# Designing a helical minibinder against excisionase

The site on excisionase considered here mixes aromatic and aliphatic side chains with polar and charged ones, spread over helices, strands and loops. A binder has to cover the oily parts without leaving polar groups cut off from both water and a partner.

The target sequence is: MISFECIPISTYCKNTGENIEAINKRIQRGLCREGVQVLKIDGVKERWIDLSEVFKWARKNNVANYRAESR

The starting design, an 80-residue minibinder, is: SNEEKKALIEEAKTSIRSQVEEMISLLSSPKARRKLERVADRLIRKLEAQAGGSIKEIVEAASSIVIKVFAAFWRLLANQ

The binder meets the target mainly through its first and third helices. Each variant is made from the best design so far, called the baseline, and compared with it. All structures and outcomes here are computed predictions, not measurements.

1. What does Val66→Tyr do in the binder's third helix? It scores above the starting design and becomes the baseline. Valine rests against the target's Phe4, whereas tyrosine reaches both Phe4 and Ile2, and the binder's Ala62 now meets Ile2 as well. The larger side chain probably covers more of this nonpolar stretch near the target's N-terminus.

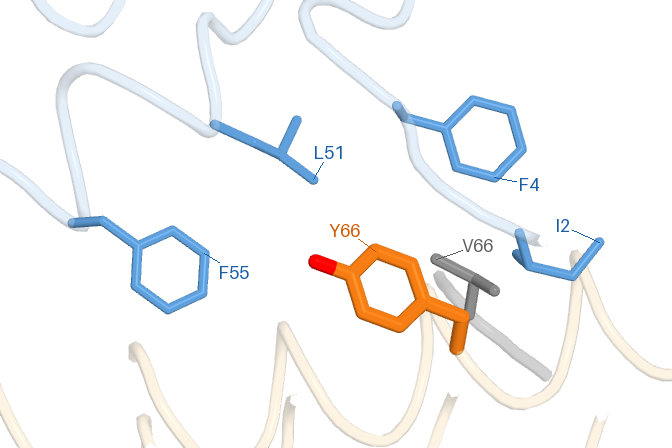
Val66→Tyr, with the old side chain in gray, the new one in orange, and target Ile2, Phe4, Leu51 and Phe55 in blue. The close-ups each come from a single predicted structure, whose polar contacts are dashed; the discussion ignores those that don't recur across predictions.

2. How do Leu8→Glu, Gln19→Ile, Leu26→Ala and Tyr66→Phe fare together? The variant scores far below the baseline. In the first helix, position 8 loses the target's Met1. Leu26 lies against target Phe55, Ala58, Arg59 and Asn62, while alanine only grazes Ala58 and Asn62. Phe66 keeps the target's Phe4 but trades Ile2 for Leu51. Lost leucine packing is a plausible cause, though no change is tested alone.

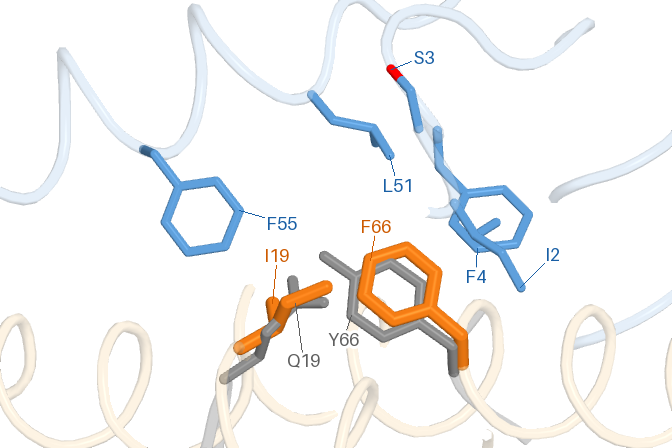
Tyr66→Phe and Gln19→Ile beside target Ile2, Ser3, Phe4, Leu51 and Phe55.

3. What about Ser28→Arg, in the loop after the first helix? It scores about level with the baseline and is not kept. Serine brushes the target's Asn65, and arginine brushes Asn62 too, but neither packs firmly.

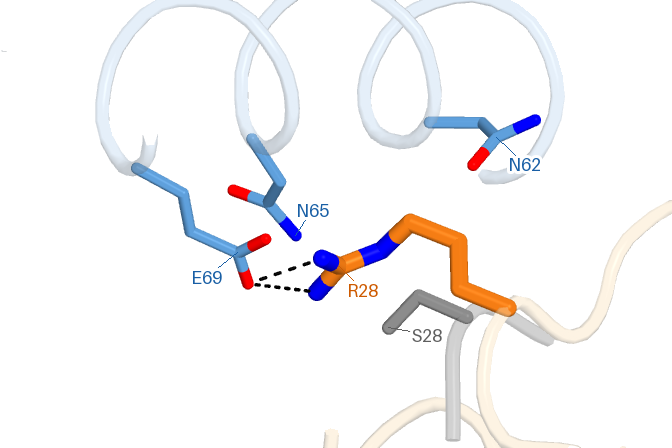
Ser28→Arg near target Asn62, Asn65 and Glu69.

4. What follows from Glu22→Gln, Ser64→His, Lys68→Ala and Phe70→Glu? The set is predicted to be very harmful. The binder can no longer be placed reliably, so its new contacts are unknown. In the baseline, Glu22 forms a salt bridge with target Arg59, Ser64 and Lys68 engage target Asn15, and Phe70 sits among target Tyr12, Leu51, Val54 and Phe55. A charge in that oily pocket is a likely problem, but the other changes may contribute.

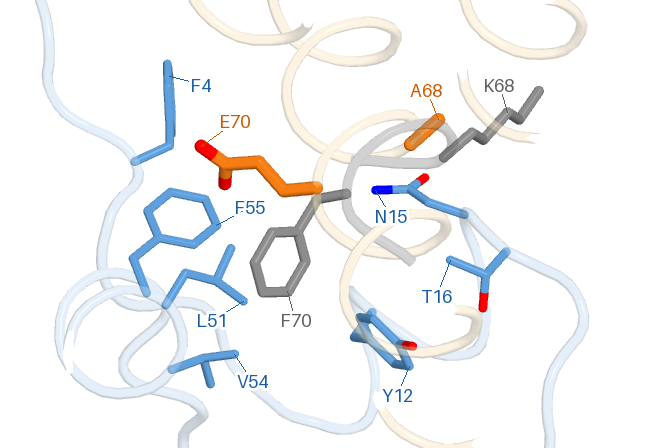
Phe70→Glu and Lys68→Ala with target Tyr12, Asn15, Leu51, Val54 and Phe55.

5. Where do Ile44→Leu, Lys56→Glu, Tyr66→Val and Trp74→Leu leave the design? It scores far below the baseline, with no dependable model of the complex. Binder positions 44 and 56 have no lasting target contact to lose. Trp74, however, spans the target's Tyr12, Arg26, Cys32, Ile49 and Val54, a surface leucine probably cannot cover. The variant also undoes the helpful change at 66, so the cost of losing tryptophan cannot be separated out.

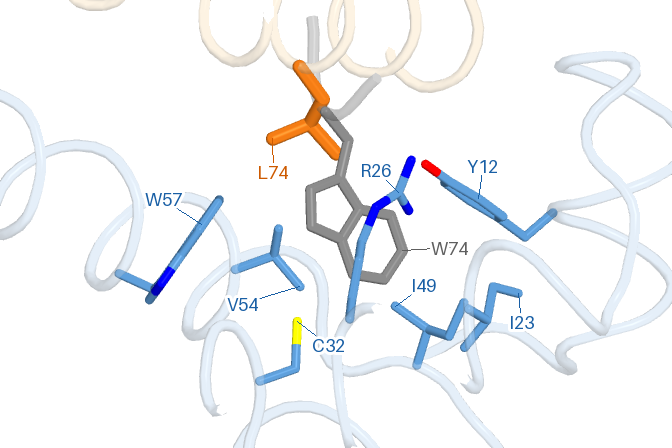
Trp74→Leu among target Tyr12, Ile23, Arg26, Cys32, Ile49, Val54 and Trp57.

6. What happens with Phe70→Leu alone? This change is predicted to be very harmful. The ring's fit against target Tyr12, Leu51, Val54 and Phe55 gives way to a complex too uncertain to interpret. Leucine is also hydrophobic, so the pocket seems to need the size or flat shape of phenylalanine as well.

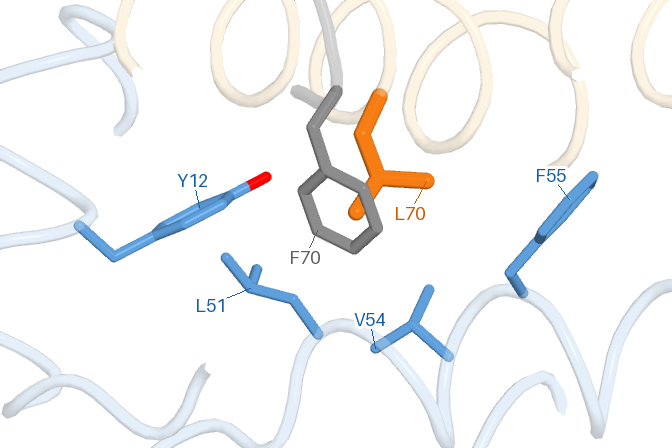
Phe70→Leu with target Tyr12, Leu51, Val54 and Phe55.

7. How do Lys5→Ser, Ala12→Phe, Val59→Glu and Ala71→Gly fare together? The variant scores far above the baseline and replaces it, carrying all four changes forward. The new Phe12 reaches the target's Ile2, which the binder's Ala62 no longer touches. Ala71 presses on target Tyr12 and Thr16, while glycine only skims them and Glu18. Binder positions 5 and 59 make no steady contact before or after. Added packing at 12 or extra room at 71 could help, but neither is isolated.

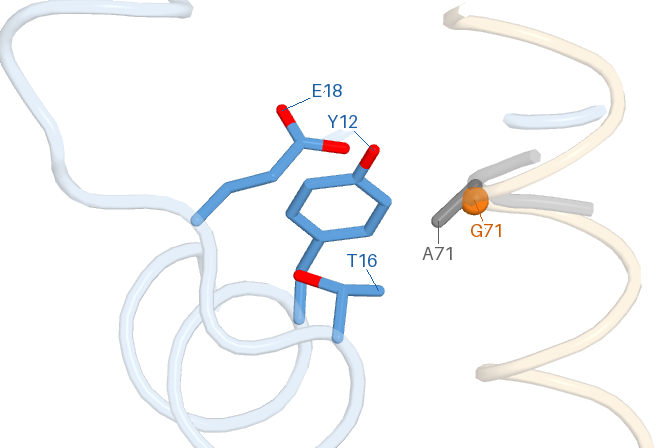
Ala71→Gly opposite target Tyr12, Thr16 and Glu18.

8. What is the effect of Ile67→Ala in the third helix? It scores below the new baseline. Isoleucine nestles among the target's Phe4, Ile7, Tyr12 and Asn15, and alanine retains only Asn15. The hydrogen bond from binder Ser15 to the backbone of target Ile2 also disappears. The short side chain probably leaves a gap that new packing elsewhere does not offset.

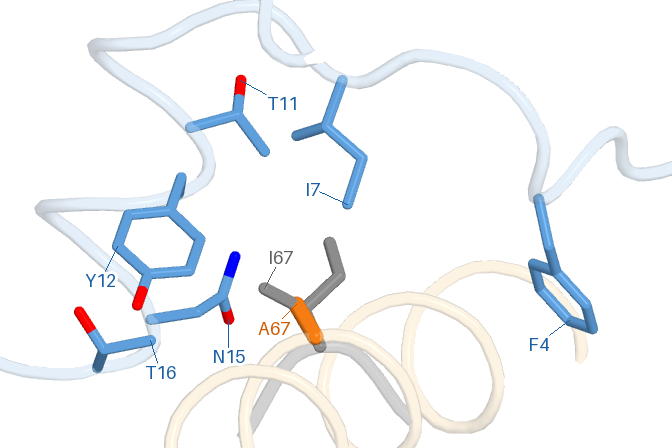
Ile67→Ala with target Phe4, Ile7, Tyr12 and Asn15.

9. How does the same helix respond to Phe73→Leu? The change is predicted to be harmless, but brings no gain and is not kept. Both residues lean on the target's Phe55, suggesting that a ring is optional here. The salt bridge from binder Glu22 to target Arg59 is lost without evident cost.

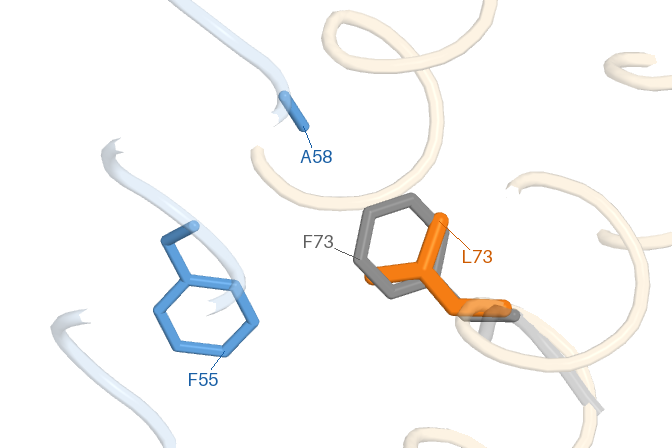
Phe73→Leu beside target Phe55 and Ala58.

10. What does adding a hydroxyl through Phe70→Tyr do? The variant scores far below the baseline. Tyrosine keeps the target's Leu51 but loses Tyr12, Val54 and Phe55, and binder Ser15 loses its hydrogen bond to the target backbone. The pocket may have neither room nor a polar partner for the hydroxyl.

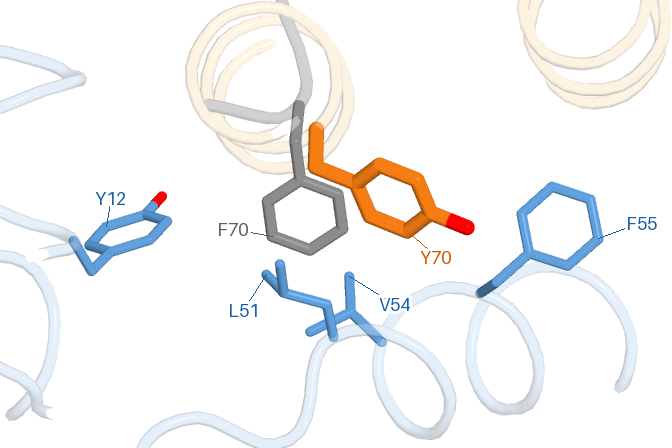
Phe70→Tyr with target Tyr12, Leu51, Val54 and Phe55.

11. And what of Ile67→Gln? It is predicted to be very harmful. Glutamine still touches the target's Ile7 and Asn15, even hydrogen bonding to the latter, but gives up Phe4 and Tyr12. The binder's Ser64 and Lys68 also let go of Asn15. The new hydrogen bond appears to be poor compensation for the lost packing and disturbed neighbors.

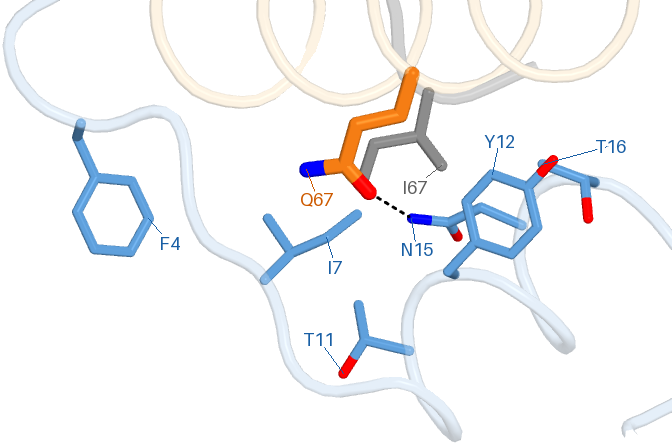
Ile67→Gln with target Phe4, Ile7, Tyr12 and Asn15.

12. How does Phe12→Gln in the first helix compare? It scores about the same as the baseline, which stays in place. Firm packing against the target's Ile2 becomes a glancing touch. This suggests that the ring is not needed to sustain the gain in variant 7.

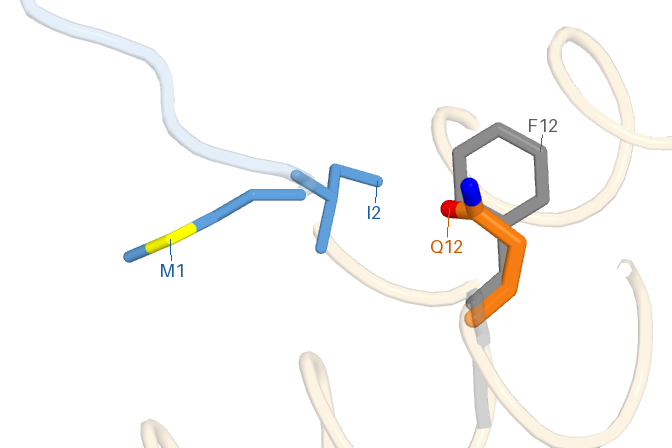
Phe12→Gln near target Met1 and Ile2.

13. What comes of combining Phe12→Tyr, Ser63→Gln, Phe70→Val and Leu77→Ala? Together they score far below the baseline. Positions 12 and 63 keep their respective target partners, Ile2 and Phe4. Val70 reaches only Leu51 in the target's pocket, and Ala77 holds target Trp57 but loses Ala58. An underfilled pocket would fit the other results at 70, though the blame may be shared.

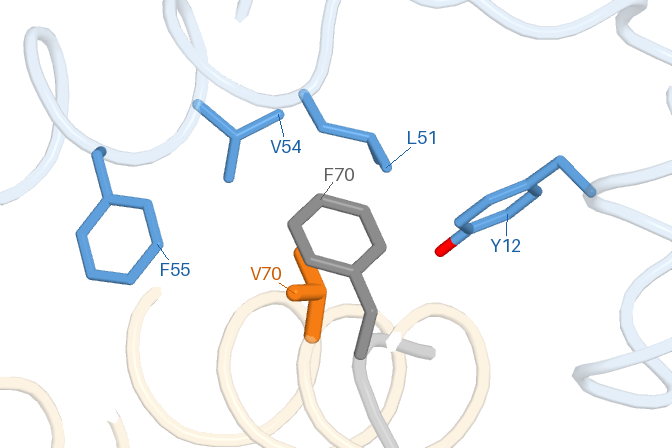
Phe70→Val with target Tyr12, Leu51, Val54 and Phe55.

14. What do Ser28→Arg, Ala49→Lys, Ser63→Met and Tyr66→Pro do as a group? They are predicted to be harmful. Arg28 now settles against the target's Asn62 and Tyr66, while position 49 still makes no steady contact. Met63 only grazes target Phe4, and the binder's Pro66 meets Ile2 instead of Phe4. Hydrogen bonds from binder Ser15 and Ser64 vanish. Proline may distort the third helix, but its effect is not isolated.

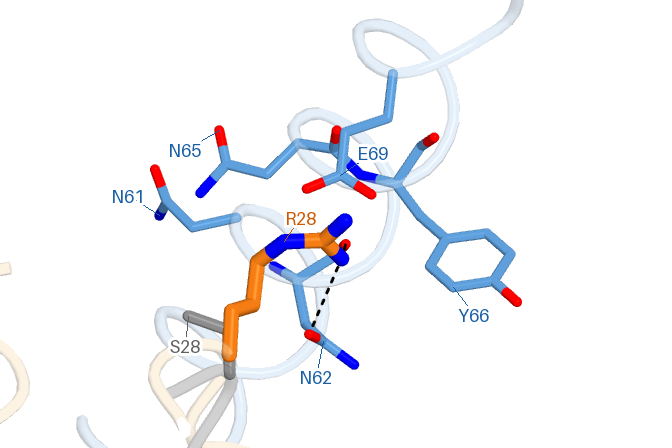
Ser28→Arg near target Asn61, Asn62, Asn65, Tyr66 and Glu69.

15. What does Phe12→Tyr do by itself? It is predicted to be harmless, with no real gain, so phenylalanine stays. Either ring rests on the target's Ile2, making this change an unlikely source of the drop in variant 13.

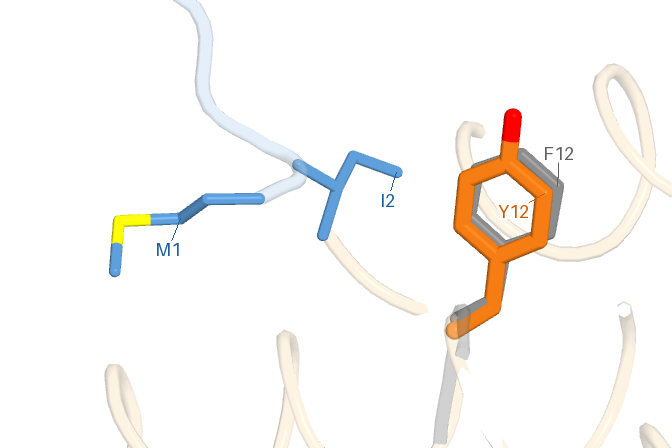
Phe12→Tyr near target Met1 and Ile2.

16. How does the design take Gln19→Met, Met23→Ile, Ser63→Trp and Gly71→Arg? It scores far below the baseline, and no trustworthy bound arrangement emerges. Beforehand, Gln19 brushes target Ile2, Met23 meets target Phe55, and the small residues at 63 and 71 lie close to target Phe4 and Tyr12, respectively. Bulky replacements could crowd the third helix off the surface, but there are no new contacts to confirm this.

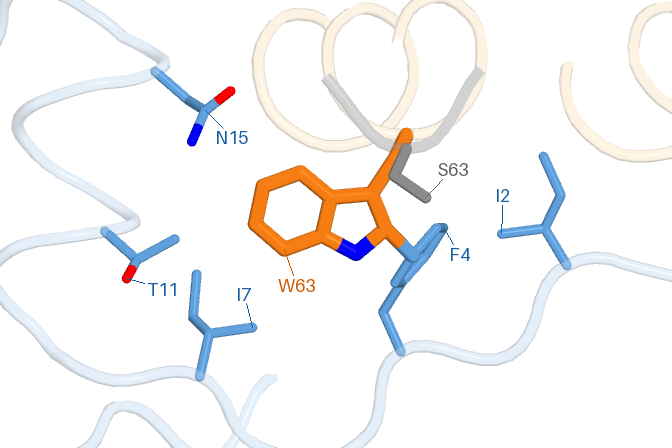
Ser63→Trp with target Ile2, Phe4, Ile7, Thr11 and Asn15.

17. What results from Phe12→Trp, Glu22→Gln, Ile67→Val and Phe70→Trp? The combination is predicted to be very harmful. Trp12 loses the target's Ile2, Val67 loses its Phe4, and Trp70 loses its Tyr12 while keeping the rest of the pocket. Gln22 swaps the salt bridge for contact with target Phe55, which binder Met23 leaves. Tryptophan may be too large at 70, although any of these losses could matter.

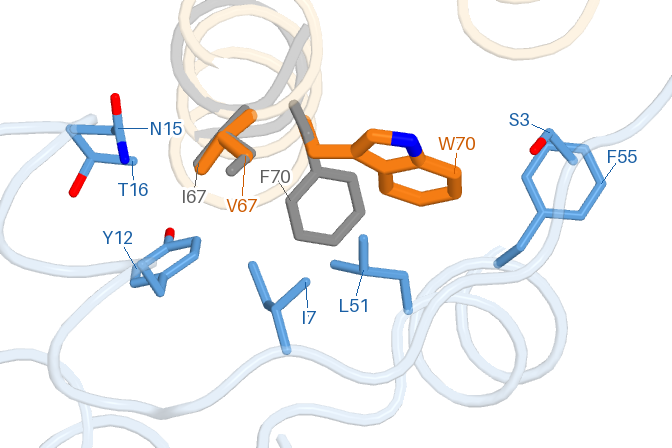
Ile67→Val and Phe70→Trp with target Ile7, Tyr12, Asn15, Leu51 and Phe55.

The best design overall is variant 7, which scores far above the start and has a confidently predicted interface. It carries Lys5→Ser, Ala12→Phe, Val59→Glu, Val66→Tyr and Ala71→Gly.

Its sequence is: SNEESKALIEEFKTSIRSQVEEMISLLSSPKARRKLERVADRLIRKLEAQAGGSIKEIEEAASSIYIKVFGAFWRLLANQ

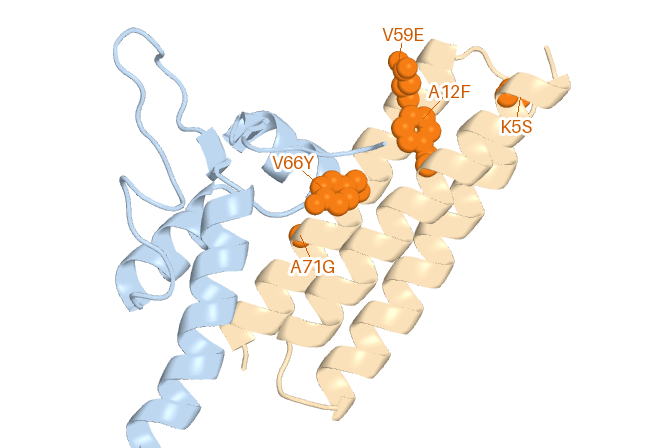
The whole final complex, with the target in pale blue, the binder in pale orange, and side chains that differ from the start as orange spheres.

For this target, the predictions favor a closely fitted hydrophobic face on the binder's third helix. The clearest preferences are phenylalanine at 70, among target Tyr12, Leu51, Val54 and Phe55, and isoleucine at 67, against target Phe4, Ile7 and Tyr12. Tyrosine is favored over valine at 66, beside target Phe4. The binder's Trp74, Leu77 and Leu26 extend the packing, and small residues seem to suit 63 and 71, though the evidence for these comes from combined changes.

The edges are more forgiving: binder position 12 accepts phenylalanine, tyrosine or glutamine, 73 accepts leucine, and 28 accepts arginine. The predictions argue against shrinking position 67 or making it polar, and against replacing Phe70, even with something as similar as leucine or tyrosine. More tentatively, they favor keeping proline out of the third helix and bulky side chains away from 63 and 71.